A phenylalanine stood exposed on a helix of the target, a NUMOD4 domain-containing protein from unclassified Caudoviricetes. The site around it took in a neighbouring isoleucine and a methionine, then ran across basic loops to strands flanked by lysines and arginines. An 88-residue minibinder spanned this surface, and its variants were each compared with the best design so far. All structures were predicted by computer, and all outcomes were calculated from their interfaces rather than measured.

Target sequence: MTEWKVIDKTNGRYSVSNDGRVRNNLTKQLLKGSGNAYAIRMNVKGTWKKRSIAVSKLLERYYGVEREVNRVRKAIIGIDDEGQTISFDSIFQATNNGFNGGGIMRSLKTGGKHKGFKWSYREEGL

Starting binder sequence: MISKKEYNKLYAKILEDVYDEAFILKYIGGYSEDEVFNKLKDKIKNESFYLAMSLDEDGFWLEVDVLKAIRKEVLKDARKTIKKVFKQ

The predicted pose of the binder on its target:
């Protein structure tokens, strides 16, 4: 069931639905957004300006839905011939510590070594 | 409103994620430098939007001109980041 709540600071002109759509309350027309945001005129601190507002922020504010952060983070671990390990939270971190990102990636792909380590992904609680 | 230090930290995190994802797209996906940028562009724009929102006192209302400026800057640095990946 679609619900509609009036968006603050719009003088009652716009509402947001529980599925993240925005409408003009007079015309009932849905606004075209960018897919993750809408640009609407709002009165903030006494000034009417065209303002961008995130769909996720509208859902959080009016329906209590938290933003879903889809962050692909691939922790890596290197194992040497003696079983000693070194790990990093990212390839970026590894390159800051003297490793070559291409070398790590070639090791991940082929099973070879980079700087004496065989590299693999360290999965974290999937 | 967050501090300059906190803003810079969030900014850098966006680029770190671009760096790591670009390696995957290059070596596993076999994509060119331009293809990698085009595949990551929408995600970078989205993260830039949330970064820009951190500058609003309420964390909610964002002026369009501020968003455009920050998005342009992050995209420029992301392209440089992808170029660095393709040199490795």
């Amino acid at each position: 069931m679609t619900e509609w709540k009036v968006i603050d600071k719009t003088n009652g002109r716009y509402s947001v639905s529980n599925d993240g759509r925005v409408r003009n309350n007079l015309t009932k027309q849905l606004l075209k957004g960018s897919g993750n945001a809408y640009a609407i005129r709002m009165n903030v601190k006494g000034t009417w300006k065209k303002r961008s507002i995130a769909v996720s922020k509208l859902l959080e504010r009016y329906y209590g839905v938290e933003r879903e952060v889809n962050r692909v983070r691939k922790a890596i671990i290197g194992i040497d011939d003696e079983g000693q390990t070194i790990s990093f939270d990212s390839i970026f971190q590894a390159t800051n510590n003297g490793f070559n990102g291409g070398g790590i990636m070639r090791s991940l792909k082929t099973g070879g070594k980079h700087k004496g380590f065989k590299w693999s992904y360290r999965e974290e609680g999937l | 409103m967050i501090s300059k230090k906190e803003y810079n930290k969030l900014y850098a995190k966006i680029l770190e994620d671009v760096y790591d994802e670009a390696f995957i797209l290059k070596y596993i996906g076999g994509y060119s430098e331009d293809e990698v940028f085009n595949k990551l562009k929408d995600k970078i724009k989205n993260e830039s939007f949330y970064l820009a929102m951190s500058l609003d006192e309420d964390g909610f209302w964002l002026e369009v001109d501020v968003l455009k400026a920050i998005r342009k800057e992050v995209l420029k640095d992301a392209r440089k980041t992808i170029k660095k990946v393709f040199k490795q």

The first variant put leucine in place of Phe23, aspartate in place of Glu47 and tyrosine in place of Leu67, and predicted binding was weaker. In the starting binder, Phe23 lay against the target's Ile91, Gly101 and Met105, Glu47 formed a salt bridge with target Arg67, and Leu67 grazed target Ser52. The variant could not be placed reliably on the target, so its contacts offered no explanation, and the starting design stayed.

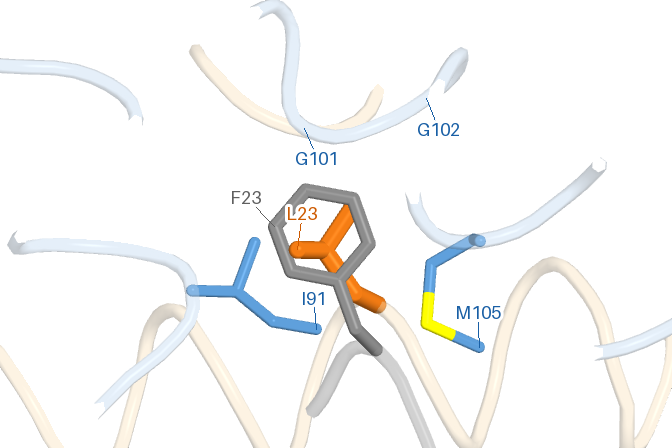
Leucine (orange) in place of Phe23 (gray), with the target's Ile91, Gly101, Gly102 and Met105 in blue. Each close-up shows one of several predicted models, with close polar atoms joined by dashes; the text follows the consensus of the predictions, so the two can differ.

Serine in place of Trp61 strengthened predicted binding. From a binder loop, the tryptophan had rested on the target's Lys9, Met42, Val44, Arg51 and Ile53. Serine touched only Arg51 and Ile53, but it hydrogen-bonded to the arginine through both side chain and backbone, while binder Asp56 gained a salt bridge to the same residue. A small polar side chain probably let the loop settle around this arginine. Ser61 was carried forward.

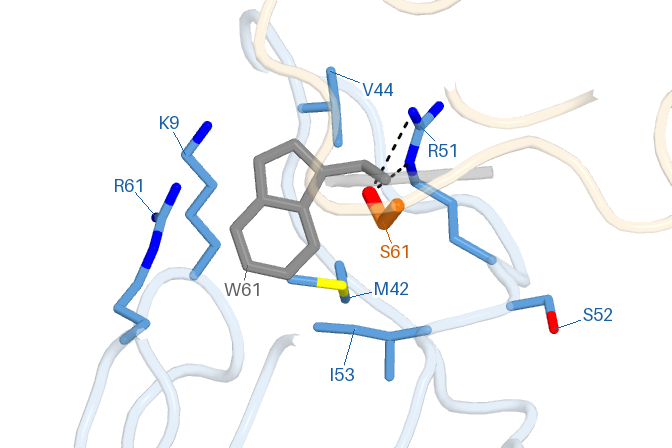
Serine in place of Trp61, with target residues including Met42, Val44, Arg51 and Ile53.

With histidine in place of Asn46, predicted binding was about the same. The asparagine, on the binder's second helix, had hydrogen-bonded to target Asn36, whereas histidine merely brushed the target's Ser56 and Arg67. That bond apparently counted for little. Asn46 remained.

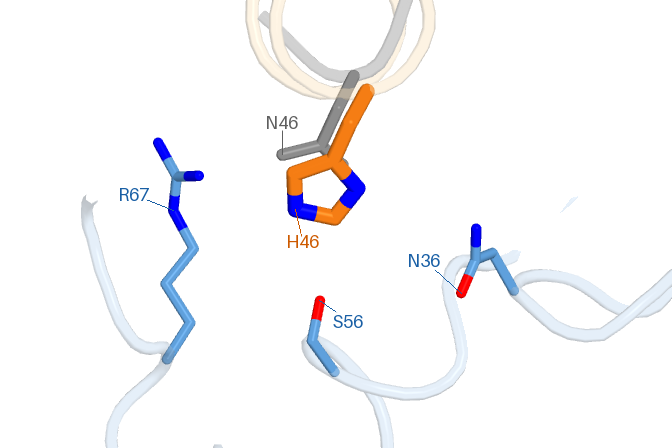
Histidine in place of Asn46, with the target's Asn36, Ser56 and Arg67.

Valine in place of Leu62 gave stronger predicted binding and joined the best design so far. Both residues made the same backbone-to-backbone hydrogen bond with target Ser52, so the contacts did not explain the gain. Valine branches close to the main chain and favors extended conformations, which may have suited a loop lying along a target strand.

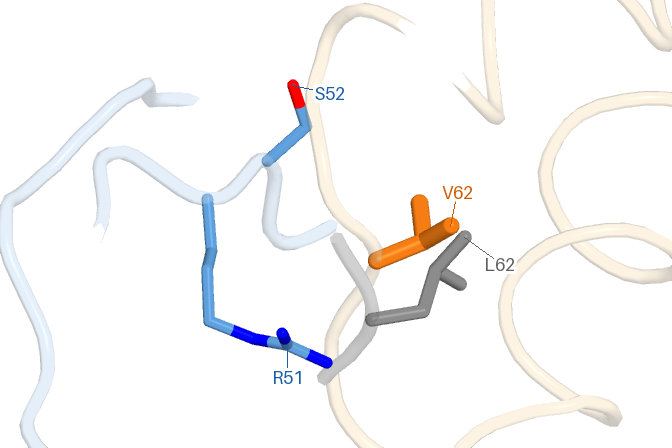
Valine in place of Leu62, beside the target's Arg51 and Ser52.

Arginine in place of Lys13, glutamate in place of Asp20 and arginine in place of Glu63 together weakened predicted binding, and none was kept. On the binder's first helix, position 13 stayed positive near the target's Arg71 and Arg73, and Glu20 preserved the hydrogen bonds to the target backbone at Ile91 and Phe92. In the loop, Arg63 gave up salt bridges with target Lys49 and Arg51 and brought like charge close to that lysine. The binder's Tyr19 also lost contact with target Ile91, as did its Tyr50 with target Lys57. Repulsion plausibly contributed, although no replacement was isolated.

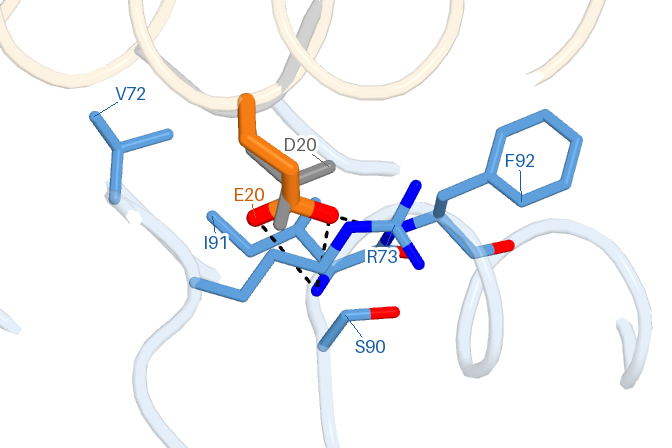
Glutamate in place of Asp20, with the target's Val72, Arg73, Ser90, Ile91 and Phe92.

Glutamate in place of Gly59 left predicted binding essentially unchanged. Like the glycine, it scarcely reached target Lys57 from the loop, and the added charge found no salt bridge. Glycine was retained.

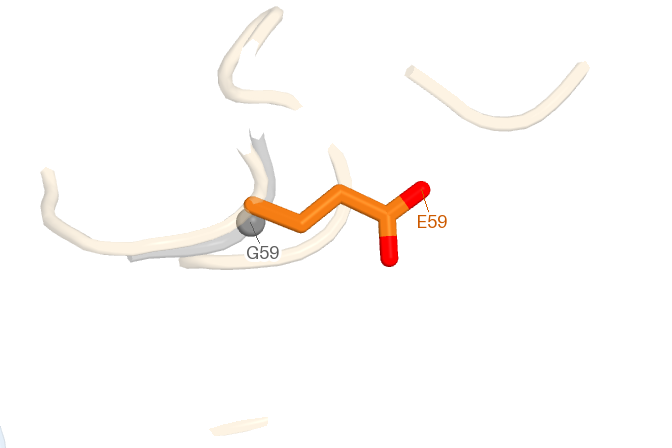
Glutamate in place of Gly59, with no target residue near enough to be drawn.

The next variant had valine in place of Tyr19, methionine in place of Asp20 and histidine in place of Val62, and its predicted binding was far weaker. Tyr19 had covered the target's Ile91, Phe92 and Thr95, Asp20 had hydrogen-bonded to the backbone of target Ile91 and Phe92, and Val62 had paired with target Ser52. A carboxylate suits the free amide groups at the start of a helix, and methionine would be a poor substitute there. With no trustworthy pose for the variant, however, the cause remained uncertain. It was set aside.

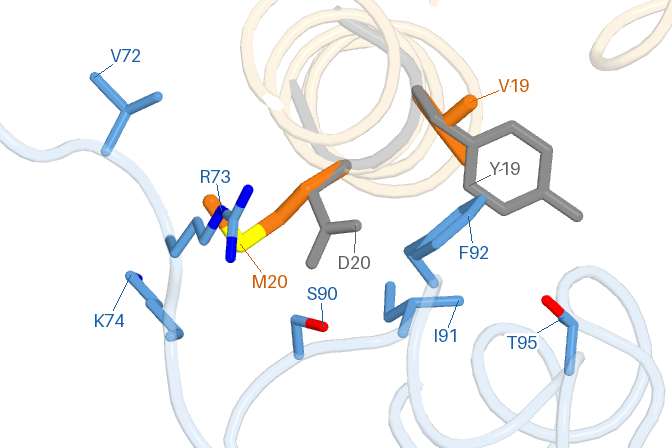
Methionine in place of Asp20 and valine in place of Tyr19, laid onto the earlier design's pose near the target's Ser90, Ile91, Phe92 and Thr95.

With proline in place of Phe60, tyrosine in place of Ser61 and isoleucine in place of Val62, predicted binding was weaker. Proline kept the phenylalanine's contacts with the target's Ile53, Lys57 and Arg61 but lost those with Met42, Leu58 and Tyr62. Tyr61 reached target Met42 yet lacked serine's hydrogen bonds to target Arg51, while Ile62 preserved the backbone pairing. Either the reduced packing or the missing bonds could have mattered, and the loop was left as it had been.

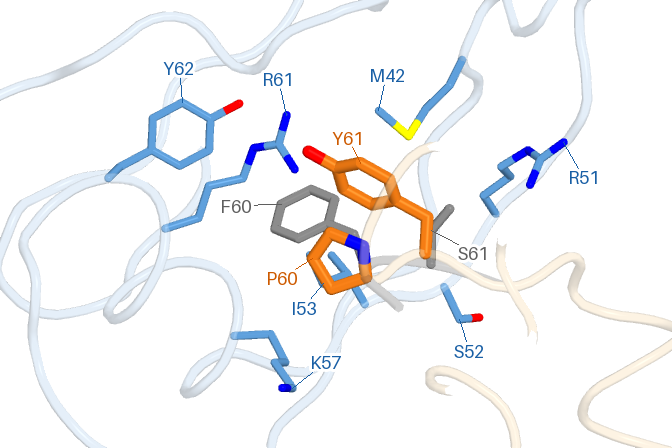
Tyrosine in place of Ser61 and proline in place of Phe60, with target residues including Met42, Arg51, Ile53 and Arg61.

Methionine in place of Glu47, glycine in place of Asp58 and serine in place of Phe60 made predicted binding much weaker. The salt bridges from Glu47 to target Arg67 and from Asp58 to target Lys9 and Arg61 vanished, and Ser60 touched only Lys57 of the target patch that the ring had covered. Binder Phe49 also came away from the target's Ala37, Ser52 and Ile53. Losing charge pairing and nonpolar contact together probably loosened this whole region, and the variant was dropped.

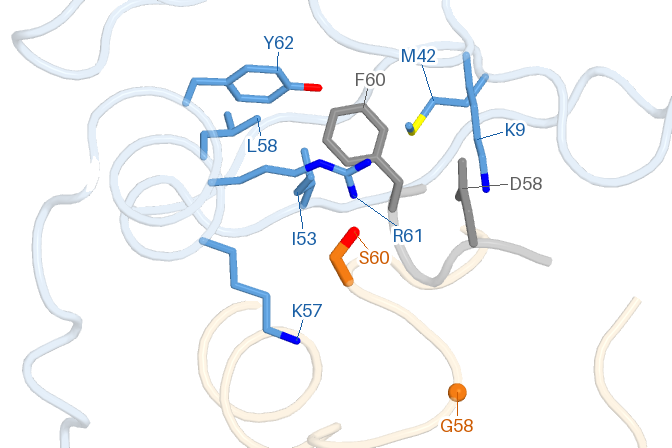
Serine in place of Phe60 and glycine in place of Asp58, with target residues including Lys9, Ile53, Lys57 and Arg61.

Glutamine in place of Asn46 made no appreciable difference to predicted binding. The longer side chain carried the same amide group and still hydrogen-bonded to target Asn36. The best design so far kept its asparagine.

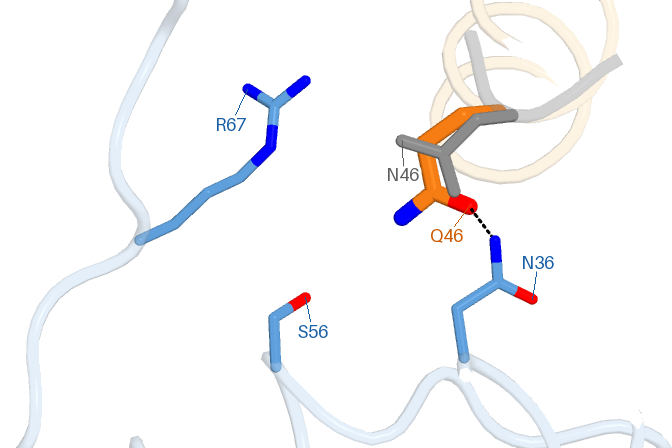
Glutamine in place of Asn46, with the target's Asn36, Ser56 and Arg67.

For serine in place of Glu21, valine in place of Phe23 and lysine in place of Phe60, predicted binding was far weaker. Ser21 hardly reached target Val72, on which the glutamate had rested, and Val23 held only Met105 among its former target partners. Lys60 exchanged broad nonpolar contact for a positive charge beside target Arg61, probably an unfavorable trade. The binder's Tyr27 and Gln88 also lost hydrogen bonds. New contacts from binder Glu16 to target Gln93 and from binder Ile24 to target Met105 evidently did not compensate, and nothing was carried forward.

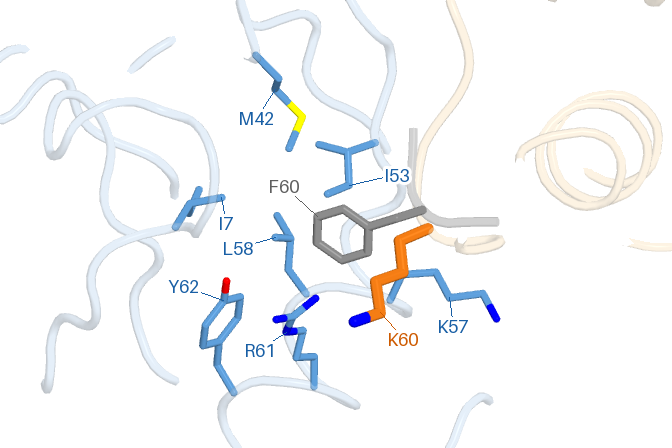
Lysine in place of Phe60, with target residues including Ile53, Lys57, Leu58 and Arg61.

Methionine in place of Phe23, glutamate in place of Ile28 and leucine in place of Phe49 produced stronger predicted binding. Met23 stayed on the target's Gly101 and Met105 while releasing Ile91. Glu28 still lay against target Met105 and added a hydrogen bond to target Tyr121, which isoleucine's side chain could not make. On the second helix, Leu49 kept only target Ala54 from the ring's wider footprint, and elsewhere binder Gln88 lost its bond to target Gly101. The new polar contact or an easier fit of smaller side chains may have outweighed these losses, but the credit could not be divided. All three replacements entered the best design so far.

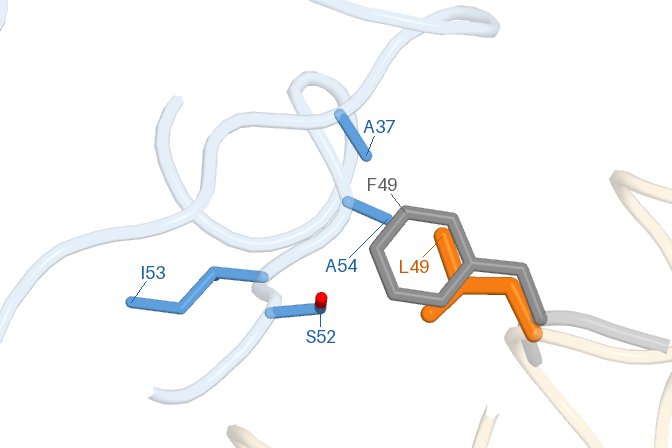
Leucine in place of Phe49, with the target's Ala37, Ser52, Ile53 and Ala54.

Lysine in place of Glu16 weakened predicted binding and was not kept. Both side chains leaned from the first helix onto target Phe92, so direct contacts did not account for the difference. Reversing the charge near target Arg73 was a possible cause.

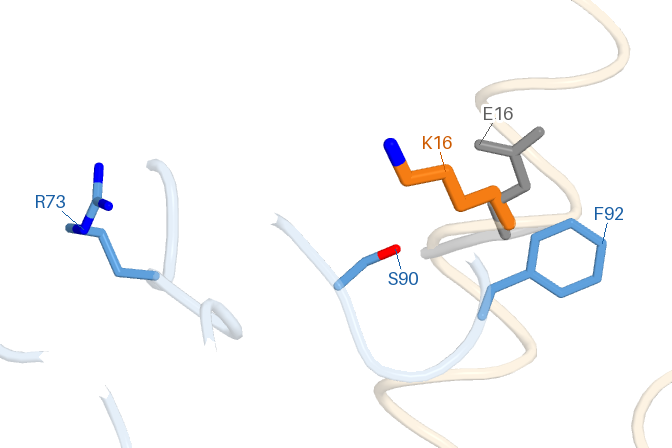
Lysine in place of Glu16, with the target's Arg73, Ser90 and Phe92.

With aspartate in place of Lys13, predicted binding held roughly level. A like-charge approach to target Arg73 gave way to salt bridges with the target's Arg71 and Arg73, and binder Glu16 gained contacts with target Arg73 and Gln93. Surface ion pairs often repay little more than the cost of shedding water, which may explain why these brought no clear benefit. Lys13 stayed.

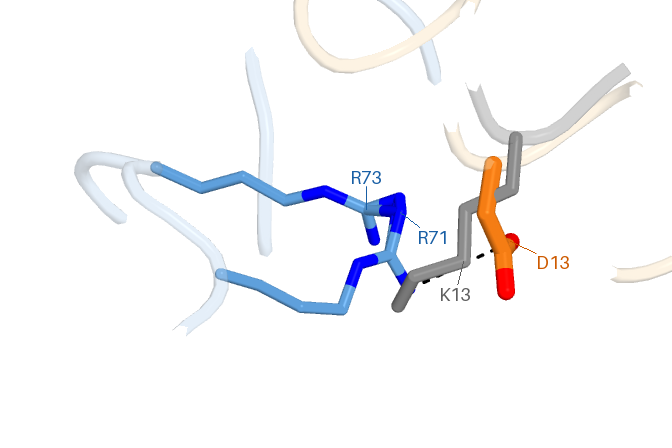
Aspartate in place of Lys13, beside the target's Arg71 and Arg73.

Methionine in place of Phe60 had little effect on predicted binding. It lay on the target's Lys57 and Arg61 without reaching Ile53 or Leu58, and binder Tyr50 lost contact with that lysine. A long nonpolar side chain against the hydrocarbon stems of these basic residues seemed sufficient even without a ring. Phenylalanine remained in the design.

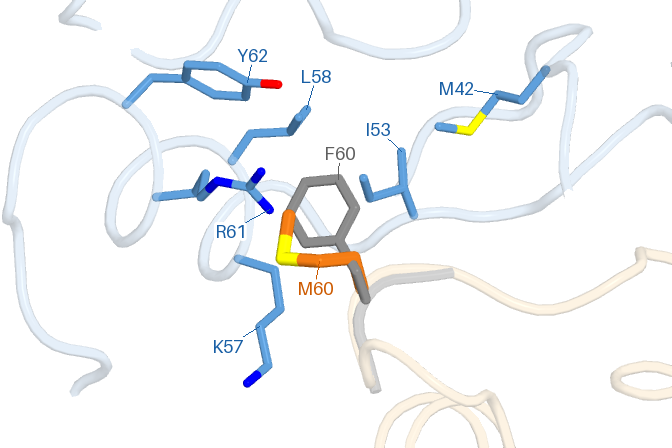
Methionine in place of Phe60, with target residues including Ile53, Lys57, Leu58 and Arg61.

Isoleucine in place of Glu63 left predicted binding about where it was. The salt bridges to target Lys49 and Arg51 disappeared, but isoleucine nestled against both residues, perhaps making up the difference. The position thus appeared not to require a negative charge, although Glu63 was retained.

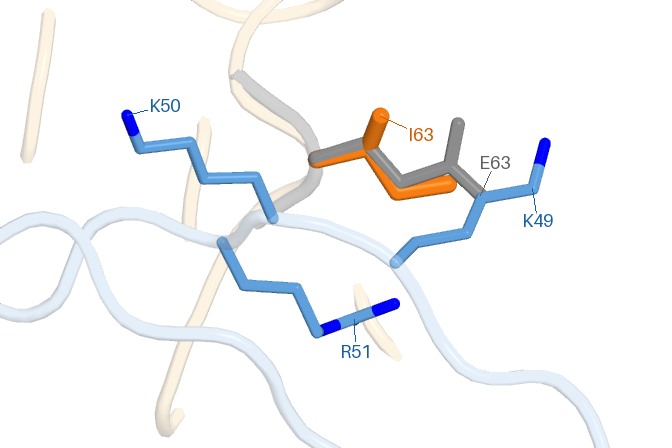
Isoleucine in place of Glu63, with the target's Lys49, Lys50 and Arg51.

A variant with glutamine in place of Asp20, methionine in place of Glu28 and alanine in place of Met53 showed far weaker predicted binding and was discarded. Gln20 bonded to the target backbone at Ile91 but no longer at Phe92. Met28 spread over the target's Met105, Leu108 and Lys109 at the expense of the bond to target Tyr121. Ala53 fell short of target Ala54 and Lys57, where methionine had rested. The binder's Glu47 also lost its salt bridge, and its Leu49 and Tyr50 left target Ala54, suggesting that the replacements together had unseated the second helix.

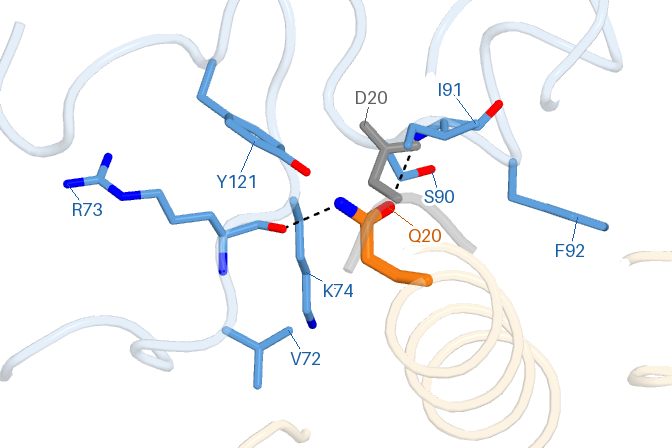
Glutamine in place of Asp20, with target residues including Ser90, Ile91, Phe92 and Tyr121.

The best design overall carried Met23, Glu28, Leu49, Ser61 and Val62. Its interface was modelled with confidence, and its predicted binding was far stronger than that of the starting binder.

Final binder sequence: MISKKEYNKLYAKILEDVYDEAMILKYEGGYSEDEVFNKLKDKIKNESLYLAMSLDEDGFSVEVDVLKAIRKEVLKDARKTIKKVFKQ

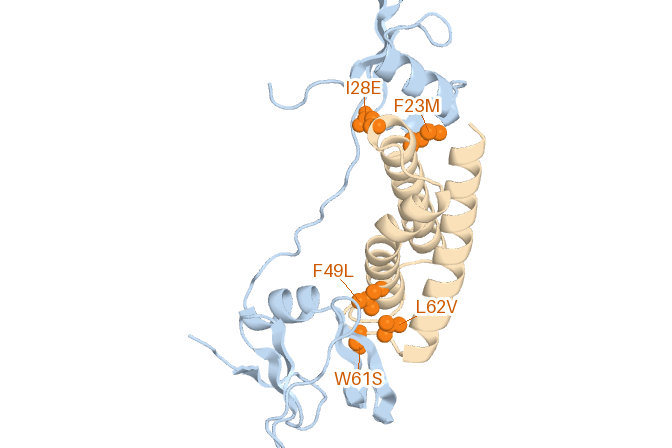
The whole final complex, with the target in pale blue, the binder in pale orange and the side chains that differ from the start as orange spheres.

Along the binder's first helix, the predictions favored designs that kept Tyr19 over the target's Ile91 and Phe92, with Asp20 accepting hydrogen bonds from their backbone. Binder Met23, Tyr27 and Glu28 supplied packing around target Met105, and the last two added polar bonds to target Arg106 and Tyr121. On the second helix, the favored arrangement set Leu49, Tyr50 and Met53 against target Ala54 and paired Glu47 with target Arg67. These preferences rested on contacts and combined replacements, so their individual weights remained unknown.

The clearest preferences lay in the binder's loop: a large nonpolar side chain, phenylalanine or methionine, at position 60, a small hydrogen-bonding serine at 61 facing target Arg51, and valine at 62, where the backbone paired with target Ser52. Binder positions 13, 46, 59 and 63 tolerated the single replacements tried without gain. The predictions argued against lysine at binder position 16 and, less directly, against positive charge at 60 or 63, small residues at 19, 53 or 60, and loss of the carboxylate at 20.